# Side-chain edits in a minibinder against a CRISPR-associated protein

The target is a CRISPR-associated protein from the Bacteroidota/Chlorobiota group, or possibly one domain of it. The site combines a hydrophobic helical patch, rimmed by charged residues, with neighboring strands and loops.

Target sequence: MLLNFSNHPSASWPENQIKIAQQWGVIQDLPFPPIDPTADEQEIDMLAQQYLSQILEINPNAVHVMGELTFSFKLIELLKSHGVTCIASTTSRNTQEMSDGTKVSKFEFVQFRSY

The starting binder has 64 residues: GEAELSAEDRVVRDFRKYLPQLADEFDEEGDGYISVDEWLDEYDPQLSPELRRRLRRALREYKQ

The predicted pose of the binder on its target:
Amino acid sequence: MLLNFSNHPSASWPENQIKIAQQWGVIQDLPFPPIDPTADEQEIDMLAQQYLSQILEINPNAVHVMGELTFSFKLIELLKSHGVTCIASTTSRNTQEMSDGTKVSKFEFVQFRSY
Amino acid sequence: GEAELSAEDRVVRDFRKYLPQLADEFDEEGDGYISVDEWLDEYDPQLSPELRRRLRRALREYKQ
């Protein structure tokens, strides 16, 4: 099972992203929590420990982590120290110039990479 | 130990550690990849301006 820990629900992922993600099994979403910008390091650490415990109980084959960095990097280090694979998605910008001269960018999934 | 780093110093350290895996994603000049700022706007929009500047610097140094 791949645990998607991000604010991008797997139901909205393009077909190629879903197919690649299924190499870790079924995809299950875990909503990424809002991180208080005034939280101190102890508060971030407590939240990371809370999510570590929850994720270890779920016991996924990998965790896709994309979100607020002070929390997510701490959680990733904890997960890795417990042998849990953590992955990021990579994205390319596809910019097209419209007939009126304006530019429109779309962000397209490319691949997953390990943390 | 490393657990004694400030949160900001820790984020910069970890970002540098992950750059070999992630740097292909970032393109500050817009030639097919997203910028660090675009990535942060999507995933960490509340990150302080100072820390954003430090992450941009870390990416530039890695790509040189």

All structures here are modeled, and every effect on binding is a prediction, not a measurement.

The binder's first helix runs across target L69, T70 and F73 toward R113. The following loop lies against target R93, and the second helix reaches target H8 and M66. Each variant edits the current lead, the best binder up to that point.

## Variant 1

With R to T at position 10 and K to R at position 17, predicted binding is weaker. In the starting design, binder R10 forms a salt bridge with target E41, and binder K17 with target E77. Threonine is short and uncharged, so losing the first bridge is a plausible cause, but the variant cannot be placed reliably and the edits cannot be separated. Neither is kept.

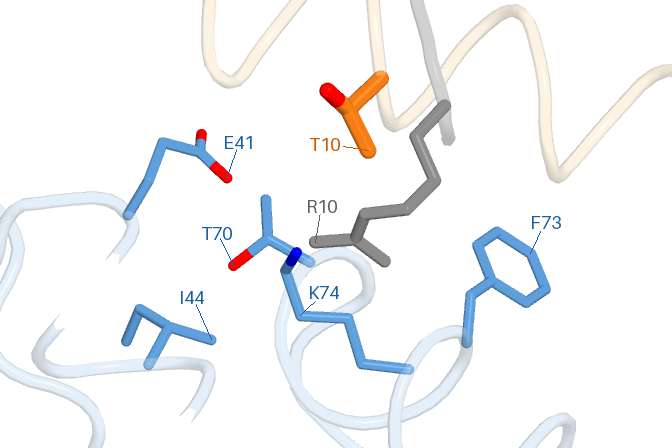
R to T at position 10, with the old side chain gray, the new one orange, and target residues including E41, T70 and K74 blue. Throughout, dashed lines are the polar contacts of just the one model drawn; the text goes by what most predictions agree on, which may be fewer bonds.

## Variant 2

V to W at position 11 is predicted to impair binding severely. Binder V11 rests against target L69, T70 and F73. The variant has no dependable bound model, but an indole is probably too bulky for a space that suits valine. The starting design stays.

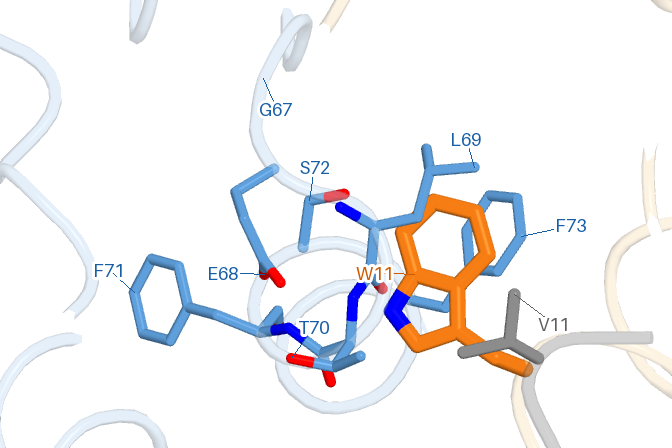
V to W at position 11, laid onto the earlier design's pose beside target L69, T70 and F73.

## Variant 3

For W to Y at position 39 with Q to L at position 46, the predicted effect is strongly negative. Binder W39 lies against target M66, while binder Q46, in the loop after the second helix, grazes target I35 and P37. The variant's placement is uncertain and either edit could be responsible, so both are dropped.

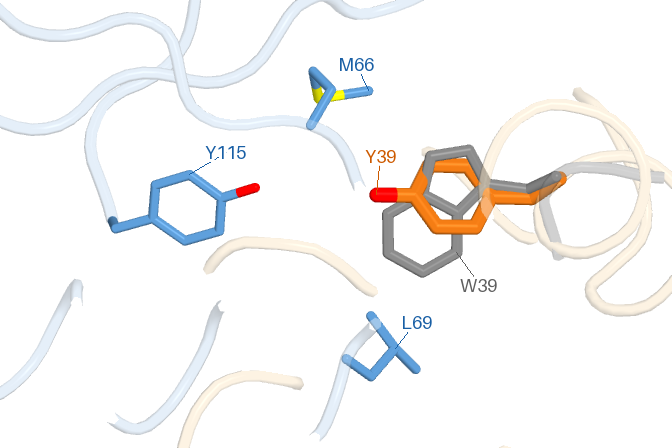
W to Y at position 39, with target M66, L69 and Y115.

## Variant 4

After K to Q at position 17, predicted binding is much weaker. Neutral glutamine cannot reproduce the lysine's salt bridge to target E77. No trustworthy complex emerges, so it is only an inference that the starting design depends on this charge pair. Lysine is retained.

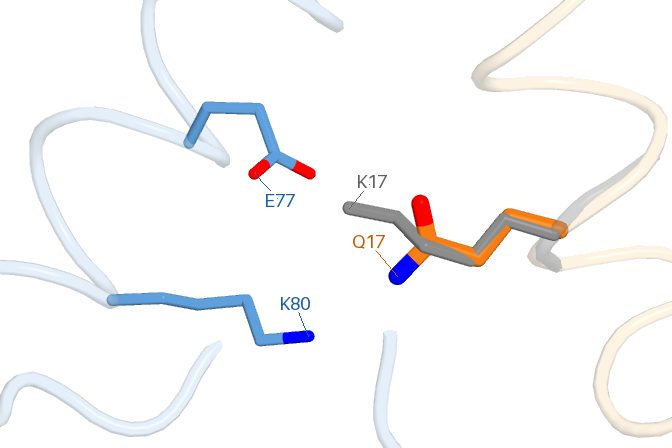
K to Q at position 17, superposed on the earlier design's pose near target E77 and K80.

## Variant 5

Q to F at position 46 has a strongly negative predicted effect. The glutamine's glancing contact with target I35 and P37 hardly explains so large a loss, and the variant's binding mode is unresolved. This binder loop may accommodate a hydrophobic side chain poorly. The edit is discarded.

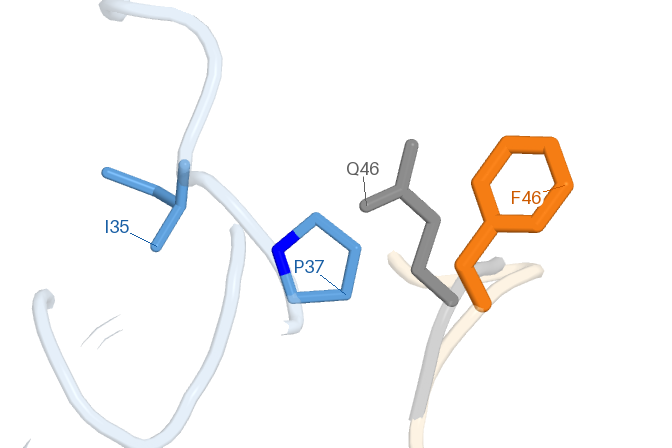
Q to F at position 46, overlaid on the earlier design's pose next to target I35 and P37.

## Variant 6

D to E at position 31 and Y to V at position 43 are together predicted to improve binding greatly. Binder residue 31 has no lasting target contact in either form. At binder position 43, valine keeps the tyrosine's contact with target M66 but gives up H8, while binder D14 and Y18 settle against target E77. These shifts do not clearly explain the gain or assign it to either edit. This variant becomes the current lead.

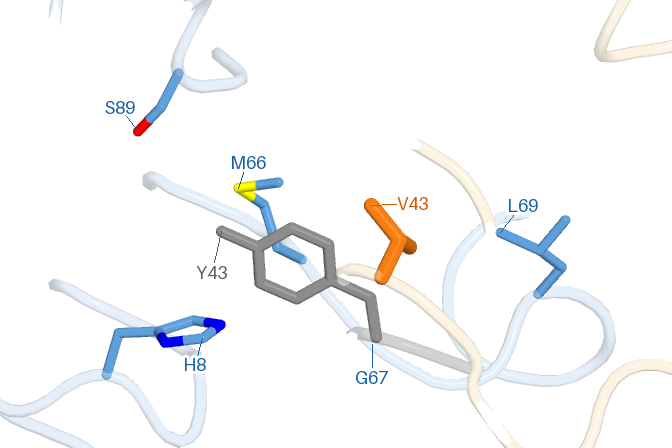
Y to V at position 43, with target H8, M66, G67 and L69.

## Variant 7

With D to N at position 14, predicted binding is far weaker. Asparagine still touches target F73 but no longer target E77. Binder R10 loses its hydrogen bond to the target T70 backbone, and binder Y18 disengages from target E77. Removing an acid beside another acid should relieve repulsion, so the carboxylate may have an indirect role, perhaps in positioning the helix. Aspartate stays.

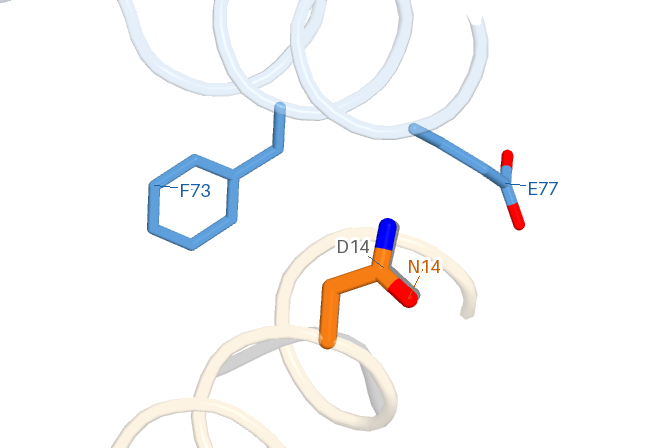
D to N at position 14, beside target F73 and E77.

## Variant 8

Combining A to T at position 7, R to F at position 10 and E to V at position 25 is predicted to impair binding greatly. In the current lead, binder A7 touches target E41 and T70, binder R10 pairs with E41, and binder E25 hydrogen-bonds to the target T91 backbone. Hydrophobic replacements for those charged residues probably forfeit polar contacts, although no reliable pose confirms this. None is carried forward.

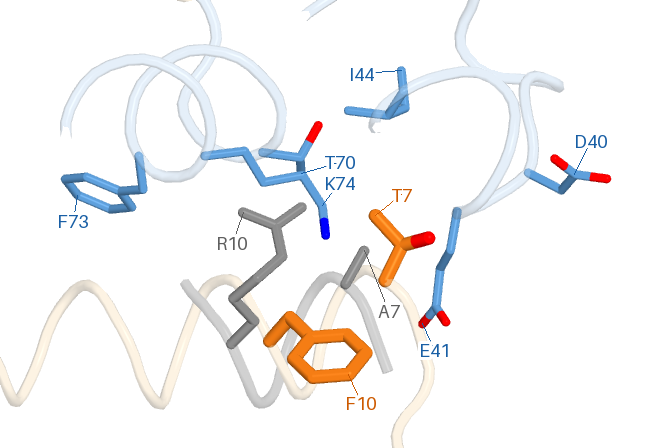
R to F at position 10 and A to T at position 7, near target E41, T70 and K74.

## Variant 9

This variant has E to Q at position 25, Y to G at position 33 and V to Y at position 43, and predicted binding is stronger. Binder Q25 keeps the glutamate's contacts and adds a hydrogen bond to target T91, fitting an amide's ability to both donate and accept. Binder G33 hydrogen-bonds through its backbone to target R93, which the tyrosine only brushed.

Restored binder Y43 covers target H8 and G67 as well as M66, and makes a main-chain hydrogen bond with target E68. Since both removing and restoring it accompany gains, its own contribution is unclear. All three edits enter the current lead.

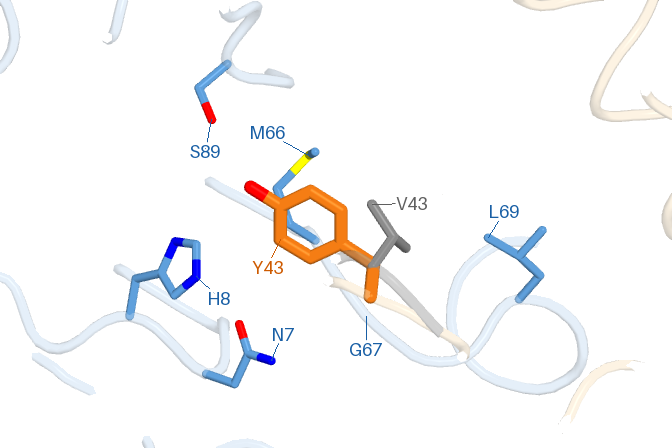
V to Y at position 43, among target H8, M66 and G67.

## Variant 10

The predicted effect of D to N at position 24, Q to A at position 25 and I to D at position 34 is strongly negative. The edits respectively remove a salt bridge to target R113, hydrogen bonding to target T91 and packing against target F107. Binder G32 and G33 also lose their backbone bonds to target R93. The grip on the strands appears to loosen as a whole, and the current lead stands.

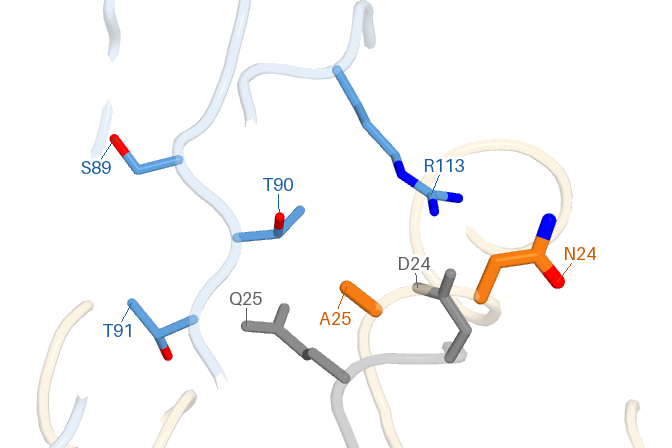
Q to A at position 25 and D to N at position 24, with target T90, T91 and R113.

## Variant 11

L to A at position 47 is predicted to improve binding. The leucine only skims target L69, and alanine makes no persistent contact. Elsewhere, binder L40 now meets target L69, binder Q46 meets target E68, and binder A7 regains target T70. A smaller side chain may let its neighbors seat more closely. This variant takes over as the current lead.

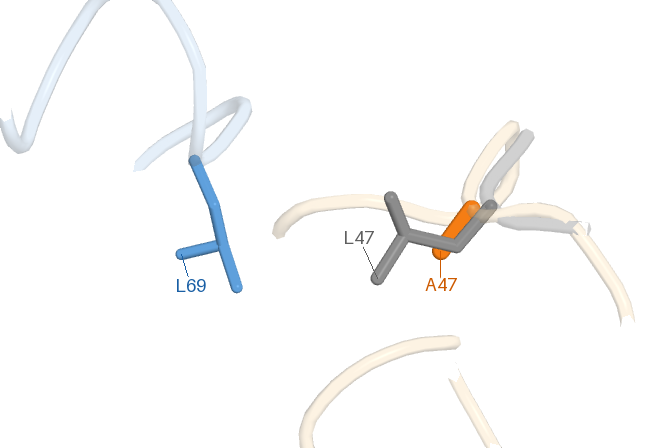
L to A at position 47, near target L69.

## Variant 12

With D to Y at position 44 and Q to I at position 46, predicted binding is much weaker. Binder D44 and Q46 hydrogen-bond to the target backbone at L69 and I35, respectively. Their replacements offer only packing, tyrosine against target E68, L69 and T70, and isoleucine against target P37. The lost bonds seem to outweigh any relief from removing an acid near target E68. Both edits are left behind.

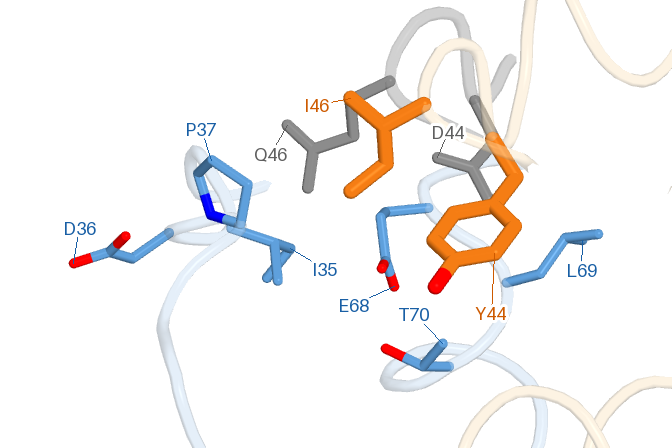
D to Y at position 44 and Q to I at position 46, with target I35, P37, E68 and L69.

## Variant 13

For D to Y at position 14, I to T at position 34 and Q to I at position 46, the predicted effect is negative. Binder Y14 lies across target F73 and E77. Binder T34 keeps target F107 but trades packing against S92 and R93 for a hydrogen bond to T91. Binder I46 again lacks the bond to the target I35 backbone, a possible cause that this combination does not isolate. The current lead is unchanged.

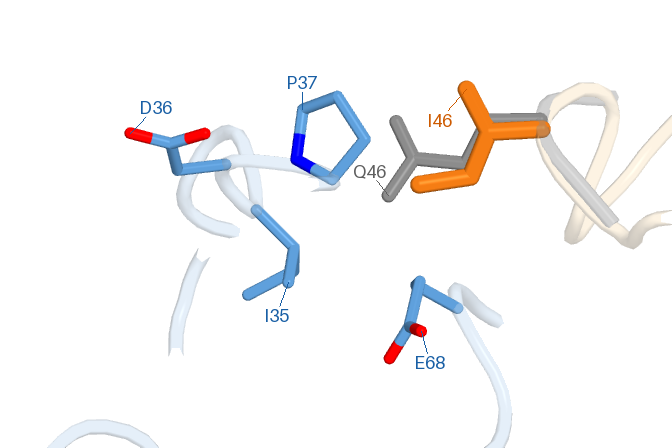
Q to I at position 46, beside target I35, P37 and E68.

## Variant 14

Q to M at position 21 leaves predicted binding about the same. The hydrogen bond to target R113 comes from the binder backbone, so it survives. Methionine adds packing along target R113, S114 and Y115, while binder L40 slips off target L69. The extra surface brings no net benefit, and glutamine stays.

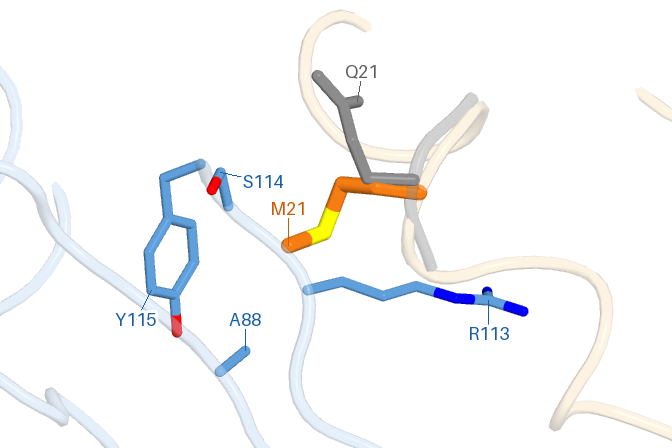
Q to M at position 21, with target R113, S114 and Y115.

## Variant 15

K to Q at position 17, now made in the current lead, has an essentially neutral predicted effect. The lysine's salt bridge to target E77 disappears, as does the hydrogen bond from binder Y18, but binder R13 pairs with E77 instead. That substitute charge may explain the contrast with variant 4. The edit is not adopted.

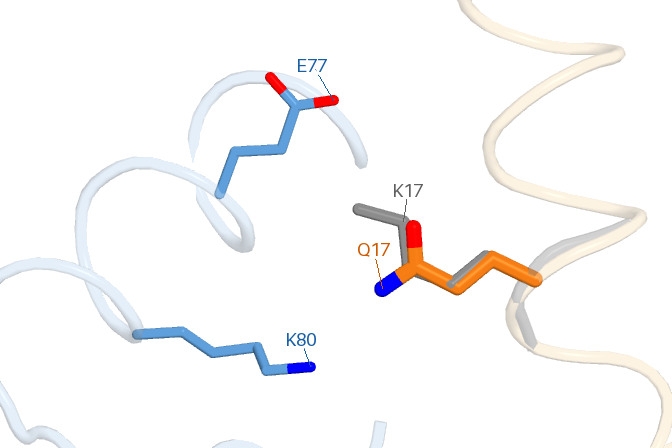
K to Q at position 17, near target E77 and K80.

## Variant 16

After A to L at position 7, G to K at position 33 and V to I at position 36, predicted binding is little changed. Binder L7 extends the alanine's contacts to target D40 and I44, but binder R10 switches its salt bridge from target E41 to D45 and releases T70 and K74, so gains and losses may cancel. Binder K33 preserves the backbone bond to target R93, and binder residue 36 remains off the interface. The current lead holds.

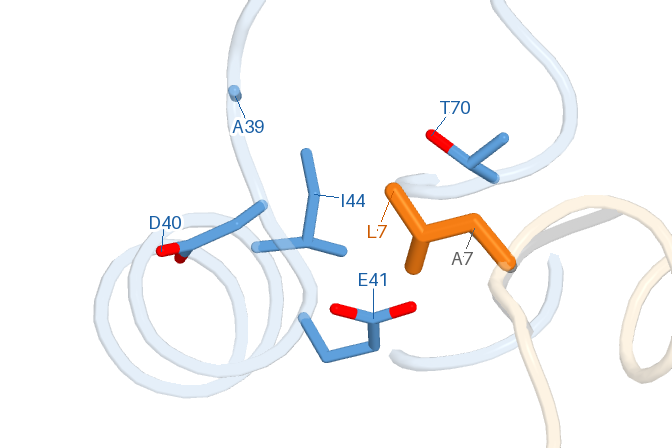
A to L at position 7, with target D40, E41, I44 and T70.

## Variant 17

V to Y at position 11, E to S at position 42 and Q to W at position 46 are predicted to impair binding severely, and no convincing complex results. Serine may be too short to reach target H8 as binder E42 does. The other edits put rings against the target F73 patch and P37 loop, echoing variants 2 and 5, though the blame cannot be divided. All are rejected.

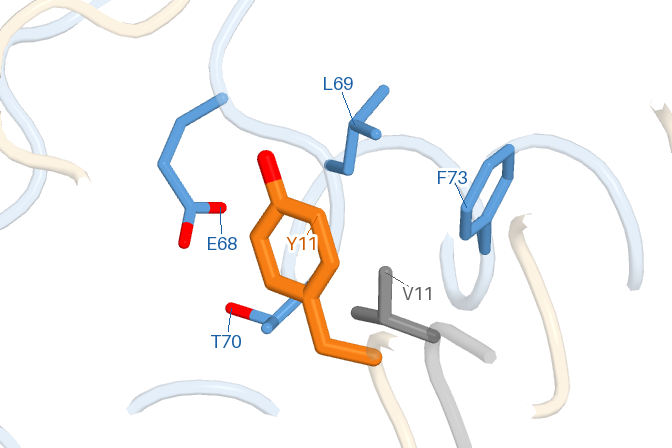
V to Y at position 11, facing target L69, T70 and F73.

## Variant 18

Q to E at position 21 makes no appreciable difference to predicted binding. Glutamate keeps the backbone hydrogen bond to target R113 and lies against R113 and S114, but forms no salt bridge despite the opposite charges. Together with the methionine variant, this suggests a tolerant position. Glutamine is kept.

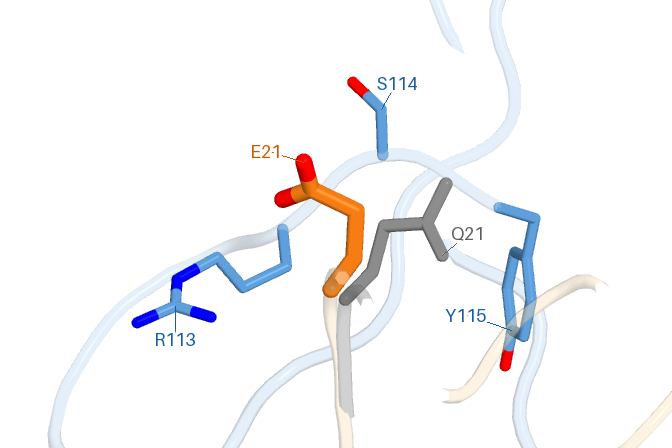
Q to E at position 21, beside target R113, S114 and Y115.

## Variant 19

With D to E at position 14 and L to F at position 22, predicted binding is roughly level. Binder E14 retains the negative charge and the contact with target F73, without crowding target E77. Binder F22 presses against target A88, T90, R113 and Y115, which leucine scarcely reaches. Losses elsewhere, including binder Y18's hydrogen bond to target E77, may offset this. Neither edit is taken up.

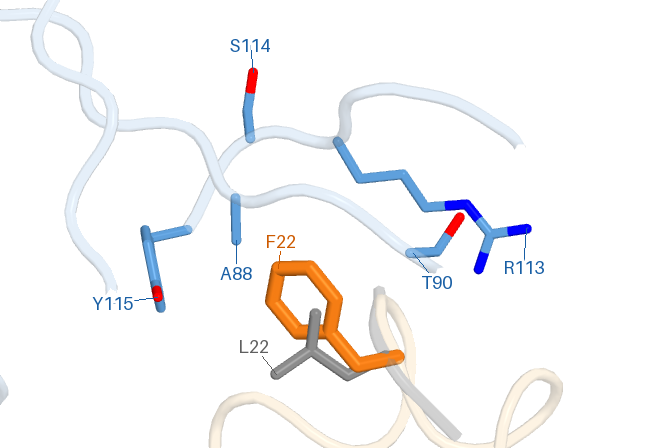
L to F at position 22, with target A88, T90, R113 and Y115.

## What the predictions favor

The best design overall is variant 11: GEAELSAEDRVVRDFRKYLPQLADQFDEEGEGGISVDEWLDEYDPQASPELRRRLRRALREYKQ

Its predicted binding is much stronger than that of the start. It carries E to Q at position 25, D to E at position 31, Y to G at position 33 and L to A at position 47.

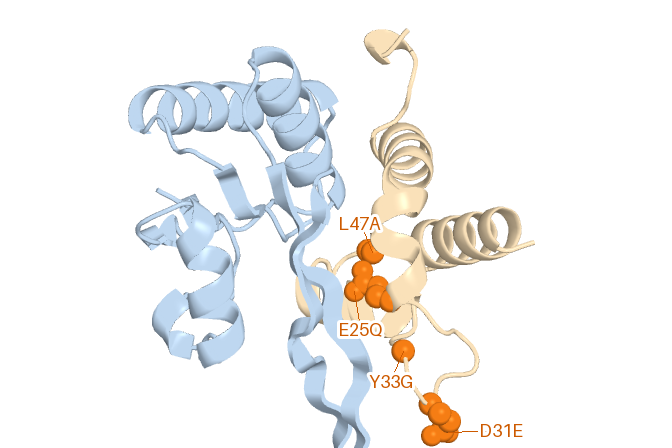
The whole final complex, with the target pale blue, the binder pale orange and side chains that differ from the start as orange spheres.

Over target L69, T70 and F73, the predictions favor a compact hydrophobic residue at binder position 11, with binder F15, Y18, W39 and L40 completing the cover. At the rim, they favor positive partners for target E41 and E77, supplied by binder R10 and K17, although R13 can apparently stand in for K17. Binder position 14 fares best as an acid, despite target E77 nearby.

Along the strands, the favored design pairs binder D24 and E38 with target R113 and R93, offers polar Q25 to target T91, and sets hydrophobic I34 against target F107. At the target's loops, binder E42 and Y43 engage target H8, while binder D44 and Q46 supply hydrogen bonds to the target backbone. Alanine is preferred to leucine at binder position 47, and position 21 tolerates varied chemistry.

The predictions argue against aromatic rings at binder position 11, hydrophobic replacements at 46, neutralizing 14, and stripping the contacts of 24, 25 and 34 together. Added packing alone brings no dependable predicted gain, especially where it displaces a polar contact.